Client: Which surface of the target does this nanobody cover?

Consultant: A largely helical face of a bacterial DUF4168 domain-containing protein, where arginines and lysine lie among hydrophobic side chains. All structures and binding effects here come from computation rather than measurement.

Client: The target sequence is MSRVTRRGFVALLGTATLCWAVPAFAGSYLDRAALMLQQAATDADFLRARLSDKELARVVHKMASARVDAASHMIVPKEVTQAHPHLLLVLENYERAAEFAKDGRAEKFLIYQQRAQEEERILKGVLKQLGWSLPPVR

The starting nanobody, numbered sequentially, is EVKLVESGGGLVQPGGSLRLSCAASGSVSNIFFMGWYRQTPGKQRDLVADISDEGTIDYGDSVKGRFTISRDNTKNTVYLQMNSLKPEDTAVYYCYGETRGNKDYWGQGTQVTVSS

Backbone model:
Amino acid sequence: MSRVTRRGFVALLGTATLCWAVPAFAGSYLDRAALMLQQAATDADFLRARLSDKELARVVHKMASARVDAASHMIVPKEVTQAHPHLLLVLENYERAAEFAKDGRAEKFLIYQQRAQEEERILKGVLKQLGWSLPPVR
Amino acid sequence: EVKLVESGGGLVQPGGSLRLSCAASGSVSNIFFMGWYRQTPGKQRDLVADISDEGTIDYGDSVKGRFTISRDNTKNTVYLQMNSLKPEDTAVYYCYGETRGNKDYWGQGTQVTVSS
Repeated sequence: MSRVTRRGFVALLGTATLCWAVPAFAGSYLDRAALMLQQAATDADFLRARLSDKELARVVHKMASARVDAASHMIVPKEVTQAHPHLLLVLENYERAAEFAKDGRAEKFLIYQQRAQEEERILKGVLKQLGWSLPPVR
Repeated sequence: EVKLVESGGGLVQPGGSLRLSCAASGSVSNIFFMGWYRQTPGKQRDLVADISDEGTIDYGDSVKGRFTISRDNTKNTVYLQMNSLKPEDTAVYYCYGETRGNKDYWGQGTQVTVSS
């Protein structure tokens, strides 16, 4: 049980030694991932009903790109290291879907939205194998 | 780590035909879409056609009905049959490949010139 060792400890004592606490664990990472995934899925569903609106597609694409950039710079706890590439791939597929919608390629939008949904199922499976699940997003 | 090699470009008169080929090598196991884009000087690359490993095809509007894309997955090769060529088809044609991991690869380009 040594994992312990140093990374995130107890929340005690007005002392900096509290730095090894829960945040080294997957909880905060999972909150951020769940939020990003819900936002990305919601934006894609909204755009799907409005694929002729290229201004909307441009806005959704920009937001999707920002999520990919944010996820690329996340601190990834070692407990979930195997899951993070899947999170990136989900968000990247949503970004590509929106880019295709912006370019008037509705069929490719649908393909890449479906790939994002499928990769999210894979991500959830990987997390479950590691002993974690995505929290609900209210 | 995917390499795309085009062949088949050249000079042809209006109404003529050309066939382009593009072979992929290297880490080819994950190539999802293959296809062709074209570019004239000062413009961005435009879709000509692409085809998935499952046979889903998309054509640019200006080439529908005149061009046919096909793909041989055992050879990791995509073909573009270009019929009824017009002067406005003159461009550099780039082979394009996209993996399921969202990596894009481009060939070096081959010139197609349609001129009397």

The first step makes F32P in CDR1 and R100Y in CDR3. Binder F32 rests against target I111 and R115, and binder R100 has a backbone hydrogen bond to R115, despite their like charges. What happens?

Consultant: The predicted effect is negative relative to the parent, meaning the best design so far. No reliable pose emerges. Proline may distort CDR1, but the substitutions cannot be judged separately.

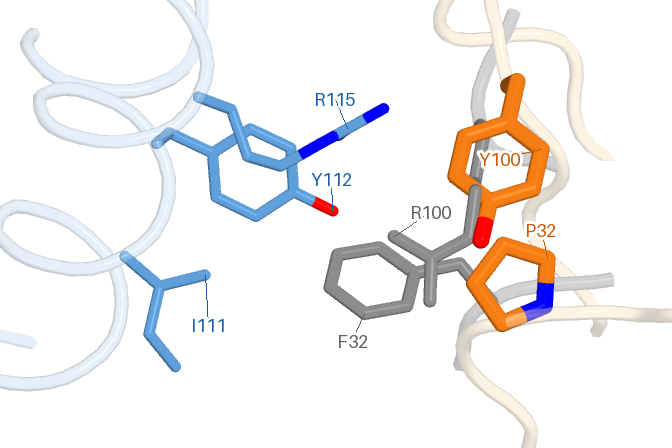
R100Y and F32P overlaid on the parent's pose near target I111, Y112 and R115, with old side chains gray, new ones orange and target residues blue. Dashes in these pictures mark polar contacts in a single prediction; the text counts only contacts that most of the models share.

Client: What about D50Y in CDR2 with D104W in CDR3? These aspartates form salt bridges to target K108 and R96, respectively.

Consultant: The pair is computed to be strongly unfavorable, and its placement is uncertain. Aromatic rings presumably cannot replace the lost charge pairing.

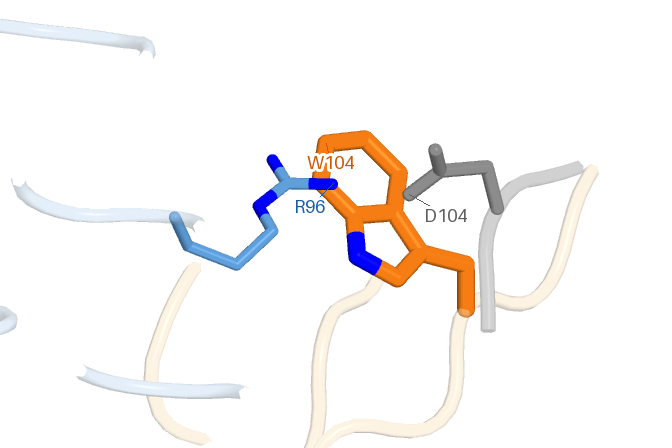
D104W beside target R96.

Client: And D50Y with R100L, at the residues contacting target K108 and R115?

Consultant: The predicted effect is negative, again without a dependable pose. The smaller setback hints that, alongside D50Y, R100L costs less than D104W.

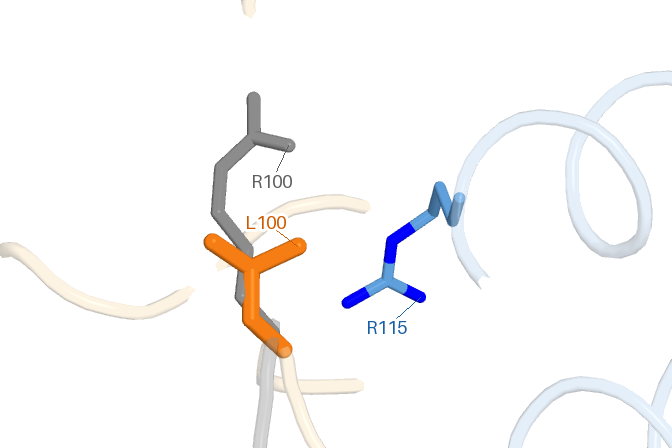
R100L overlaid on the parent's pose beside target R115.

Client: Next are F33D in CDR1, D50W, and E98N in CDR3. F33 lies against target K108 and Y112, D50 pairs with K108, and E98 bridges to R96 and hydrogen-bonds to Y112.

Consultant: Together they are computed to be very unfavorable. The binding geometry is unresolved, perhaps because acids facing K108 and R96 disappear together.

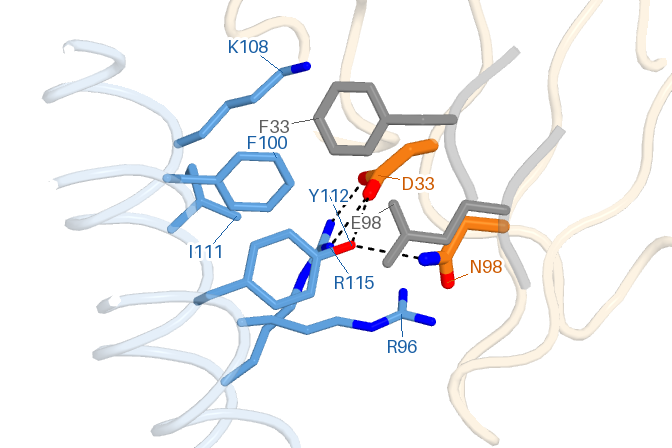
E98N and F33D near target R96, K108 and Y112.

Client: How about F33Y with N102W? F33 meets target K108 and Y112, while N102, in CDR3, nestles against L89 and R96, with a backbone hydrogen bond to R96.

Consultant: The predicted effect is sharply negative, with no trustworthy pose. Both side chains grow, so crowding is possible.

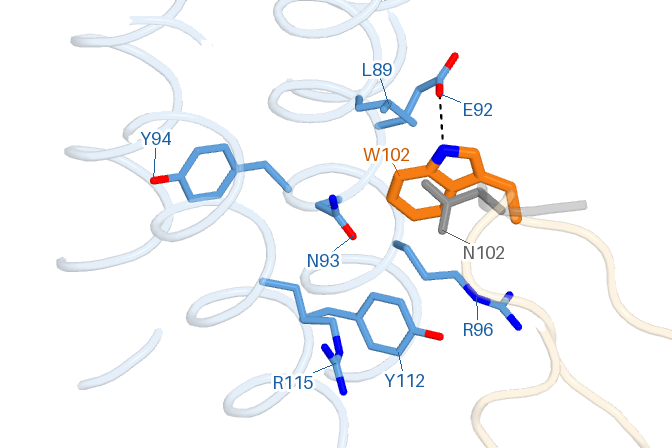
N102W near target L89, E92, N93 and R96.

Client: Suppose we make E98I and N102D. Both old residues touch target R96, with E98 also reaching Y112 and N102 reaching L89.

Consultant: That is computed to be highly unfavorable and leaves the pose in doubt. Isoleucine cannot make glutamate's polar contacts, and the new aspartate may be repelled by target E92.

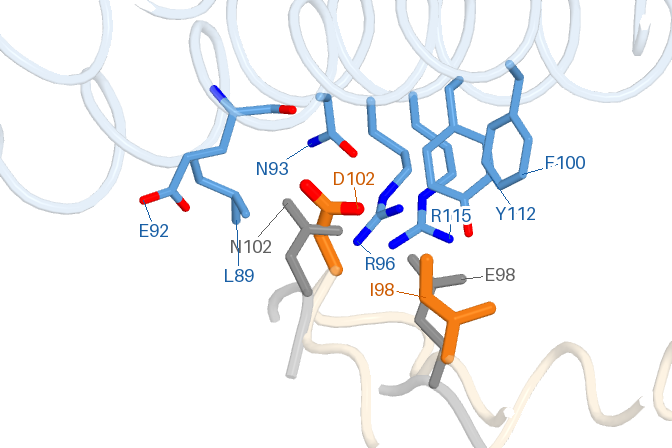
N102D and E98I near target E92, R96 and Y112.

Client: What of D50Q and N102Q, where the old residues meet target K108, and L89 and R96, respectively?

Consultant: A large negative effect is predicted, without a settled pose. Glutamine can hydrogen-bond, but it lacks the charge that probably suits position 50.

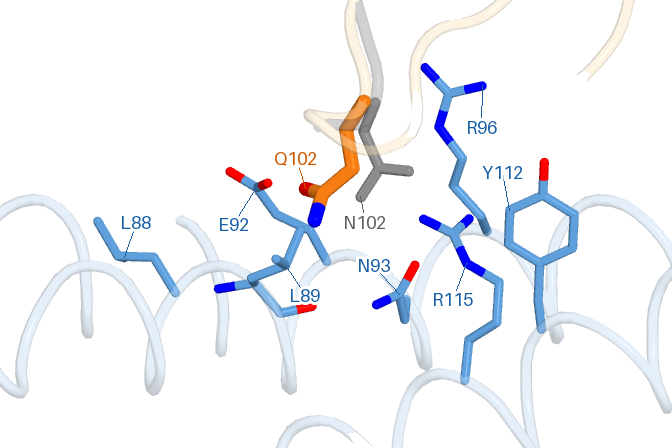
N102Q overlaid on the parent's pose near target L89, N93 and R96.

Client: Now take D50E, T56Y and D58Y, all in CDR2. D50 pairs with target K108, T56 grazes I111, and D58 forms a salt bridge with R105.

Consultant: The set is computed to be strongly unfavorable, with no clear docking arrangement. Keeping an acid at 50 is not enough here. Its extra length, the bulky rings or the lost acid at 58 could be responsible.

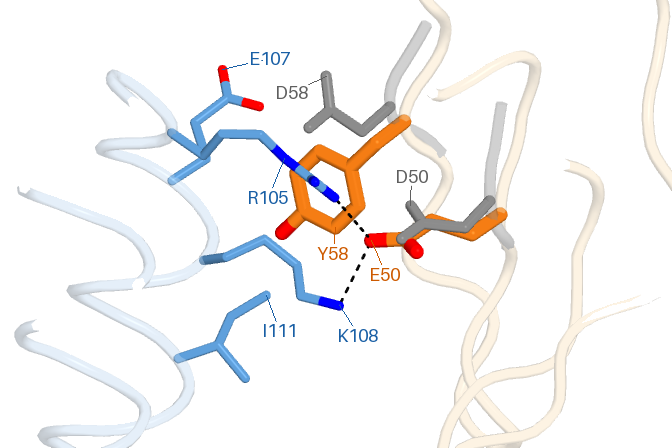
D58Y and D50E near target R105, K108 and I111.

Client: And D50R with E98D? D50 faces target K108, and E98 engages R96 and Y112.

Consultant: The predicted effect is heavily negative, and the pose is unreliable. Arginine probably repels K108, while aspartate may fall short of glutamate's partners.

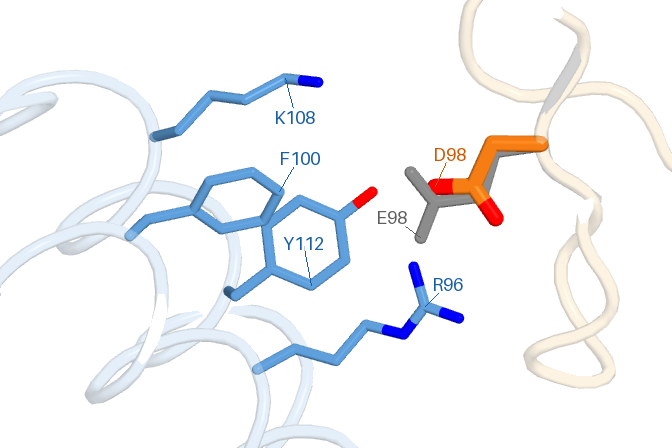
E98D overlaid on the parent's pose near target R96 and Y112.

Client: How do D50N and N102R fare? D50 pairs with target K108, and N102 sits against L89 and R96.

Consultant: They are computed to be very unfavorable, with no convincing placement. Neutralizing D50 and adding positive charge near R96 could both oppose this basic surface.

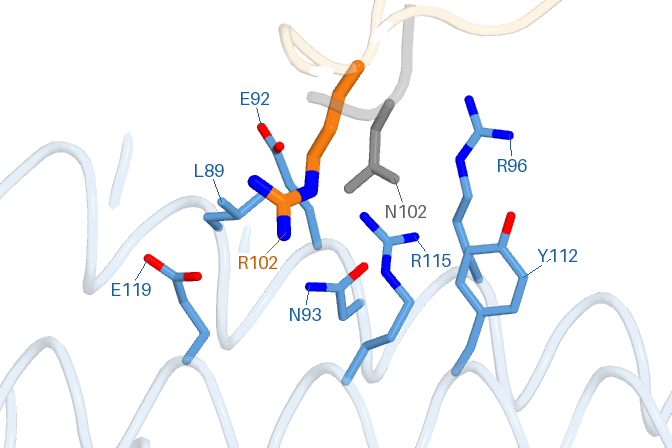
N102R near target L89, E92 and R96.

Client: Consider T56I, G101F and N102L. T56 brushes target I111, G101 in CDR3 skims L89 and R115, and N102 contacts L89 and R96.

Consultant: The predicted effect is positive, so this becomes the parent. I56 packs against target I111, while F101 only grazes L89. L102 keeps the backbone hydrogen bond to R96 and lies across L89, E92, N93 and R96. Binder R100 also no longer sits close to the like-charged R115. Better nonpolar packing is a plausible reason, though no substitution earns individual credit.

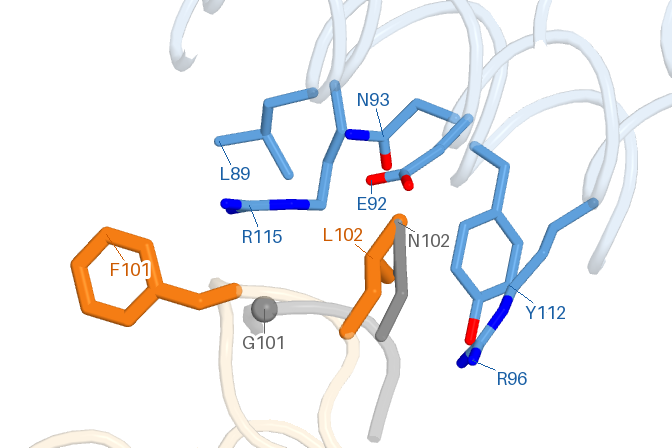
N102L and G101F near target L89, E92, N93 and R96.

Client: From that parent, what about F33Y, F101W and L102R? F33 touches target K108, I111 and Y112, F101 brushes L89, and L102 spans L89, E92, N93 and R96.

Consultant: This is computed to be highly unfavorable and yields no secure pose. Arginine may spoil leucine's fit, and the larger rings could add strain.

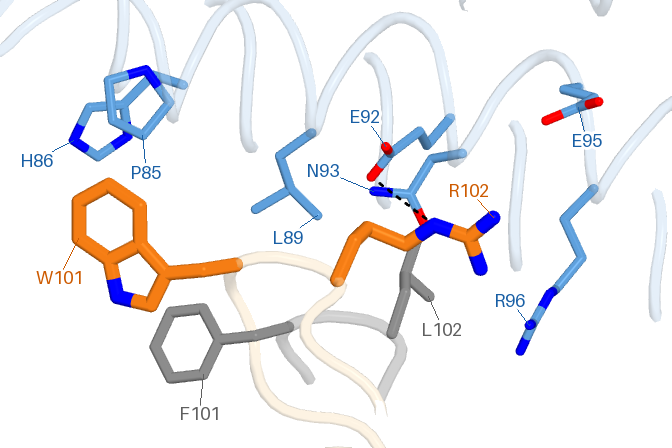
L102R and F101W near target L89, E92 and R96.

Client: Then F33Y, D50Y and, in CDR2, Y59V? F33 lies on target K108, I111 and Y112, D50 pairs with K108, and Y59 has a backbone hydrogen bond to R105.

Consultant: The predicted effect is strongly negative, with the geometry uncertain. Valine could keep a backbone bond, so I suspect the changes around K108.

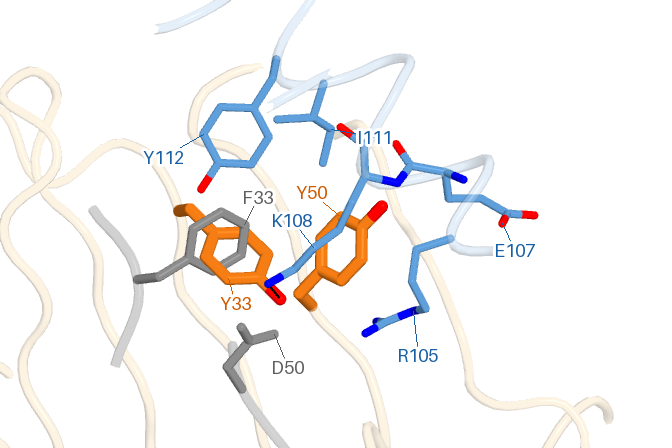
F33Y and D50Y near target R105, K108 and Y112.

Client: What if F101V accompanies L102R? F101 has slight contact with target L89, and L102 covers the patch from L89 to R96.

Consultant: The combination is computed to be very unfavorable, lacking a credible pose. Arginine at 102 loses beside a smaller neighbor too, suggesting it suits this patch poorly.

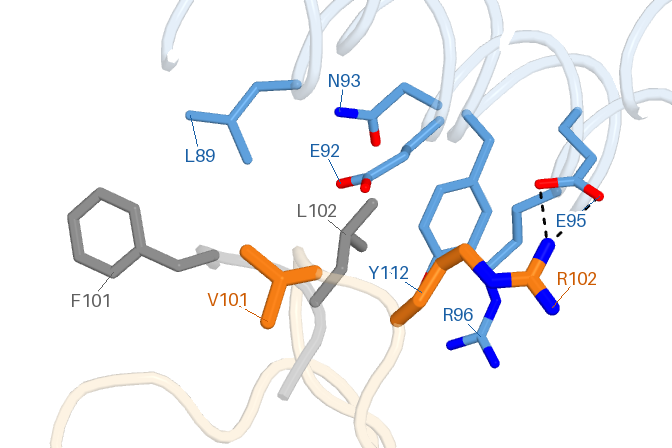
L102R and F101V near target L89, E92 and R96.

Client: And E98F with D104W? Both acids bridge to target R96, and E98 also hydrogen-bonds to Y112.

Consultant: The predicted effect is negative and large. The nanobody cannot be placed with confidence, probably because R96 loses its acidic partners.

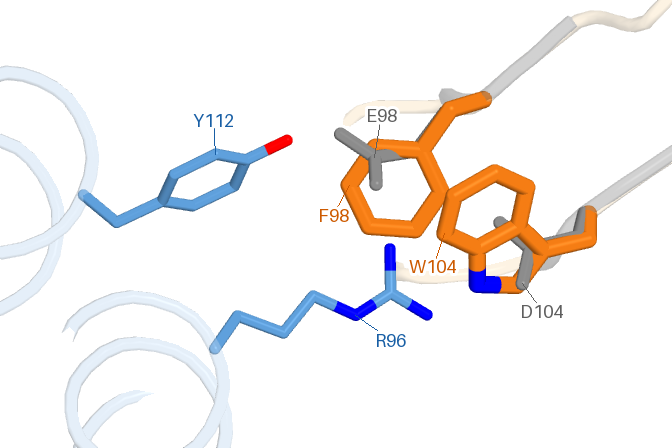
E98F and D104W overlaid on the parent's pose near target R96 and Y112.

Client: How about F101S and L102Y, replacing the light touch on target L89 and the packing from L89 to R96?

Consultant: They are computed to be strongly unfavorable, and the pose stays undetermined. Like tryptophan, tyrosine may be too bulky at 102, though serine could also alter the loop.

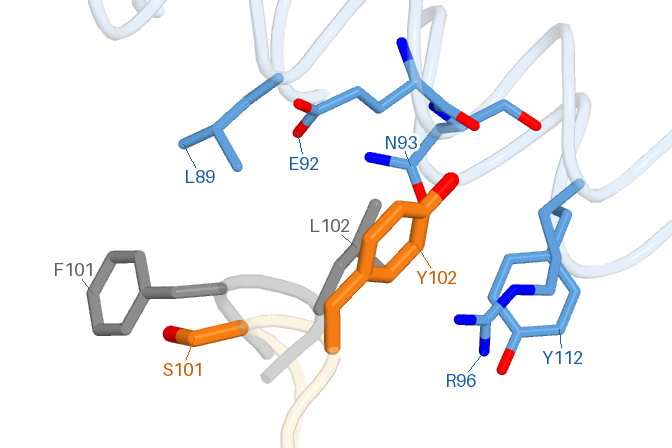
L102Y and F101S near target L89, N93 and R96.

Client: Take F32V with D58E. F32 rests on target I111 and R115, while D58 bridges to R105 and leans on K108.

Consultant: This pair is computed to be favorable and is carried forward. V32 still touches target R115, and E58 bridges to both R105 and K108. Binder D50 gains a salt bridge to R105, F101 settles against L89, and L102 reaches Y112. Glutamate's reach may help, though the smaller V32 could also let the binder shift.

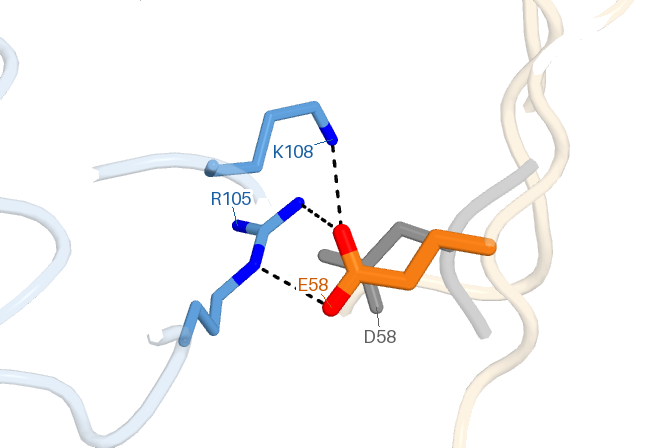
D58E beside target R105 and K108.

Client: And F33V with Y96F in CDR3? F33 contacts target K108, I111 and Y112, whereas binder Y96 has no consistent target contact.

Consultant: The predicted effect is positive, and both are kept. V33 only skims target K108 and Y112, and F96 still has no regular partner. V32 loses its packing on R115, F101 its packing on L89, and E58 its bridge to K108. These contacts do not explain the gain.

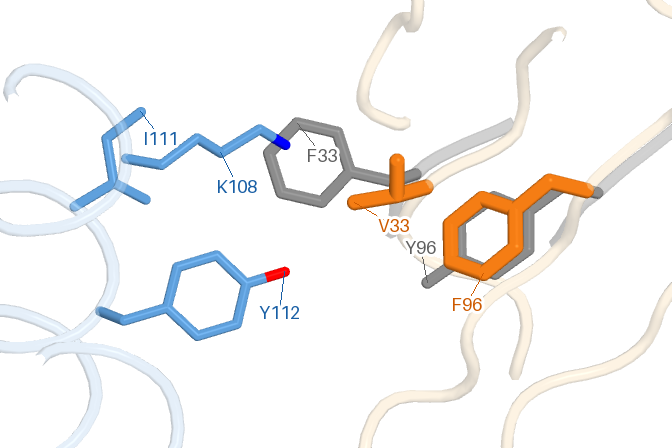
F33V and Y96F near target K108, I111 and Y112.

Client: Which design is best overall?

Consultant: That last one, carrying F32V, F33V, T56I, D58E, Y96F, G101F and N102L. It is predicted to be far better than the start, with a confidently modelled interface.

Its sequence is EVKLVESGGGLVQPGGSLRLSCAASGSVSNIVVMGWYRQTPGKQRDLVADISDEGIIEYGDSVKGRFTISRDNTKNTVYLQMNSLKPEDTAVYYCFGETRFLKDYWGQGTQVTVSS

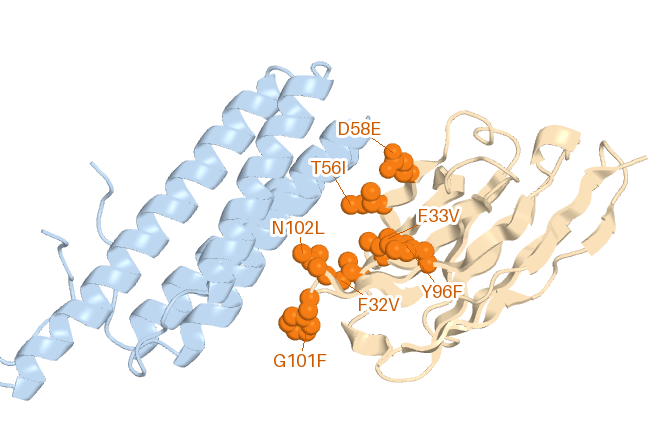
The final complex, with the target pale blue, the binder pale orange and side chains that differ from the start as orange spheres.

Client: So what does this target want from a binder?

Consultant: The predictions favor acids facing its basic residues. Binder D50 pairs with target R105 and K108, E58 with R105, D104 with R96, and E98 with R96 and R115, while also hydrogen-bonding to Y112. Binder R100 supplies the opposite charge for target E119, and framework Y37 and L47 meet R105.

They also favor moderately sized aliphatic side chains: binder I56 on target I111, and L102 across L89, E92, N93 and R96. Valine is accommodated at 32 and 33.

They argue against replacing D50, E98, R100 or D104, against tyrosine at 33, and against aromatic or charged residues, or glutamine, at 102. Every substitution came with others, so these preferences remain inferences.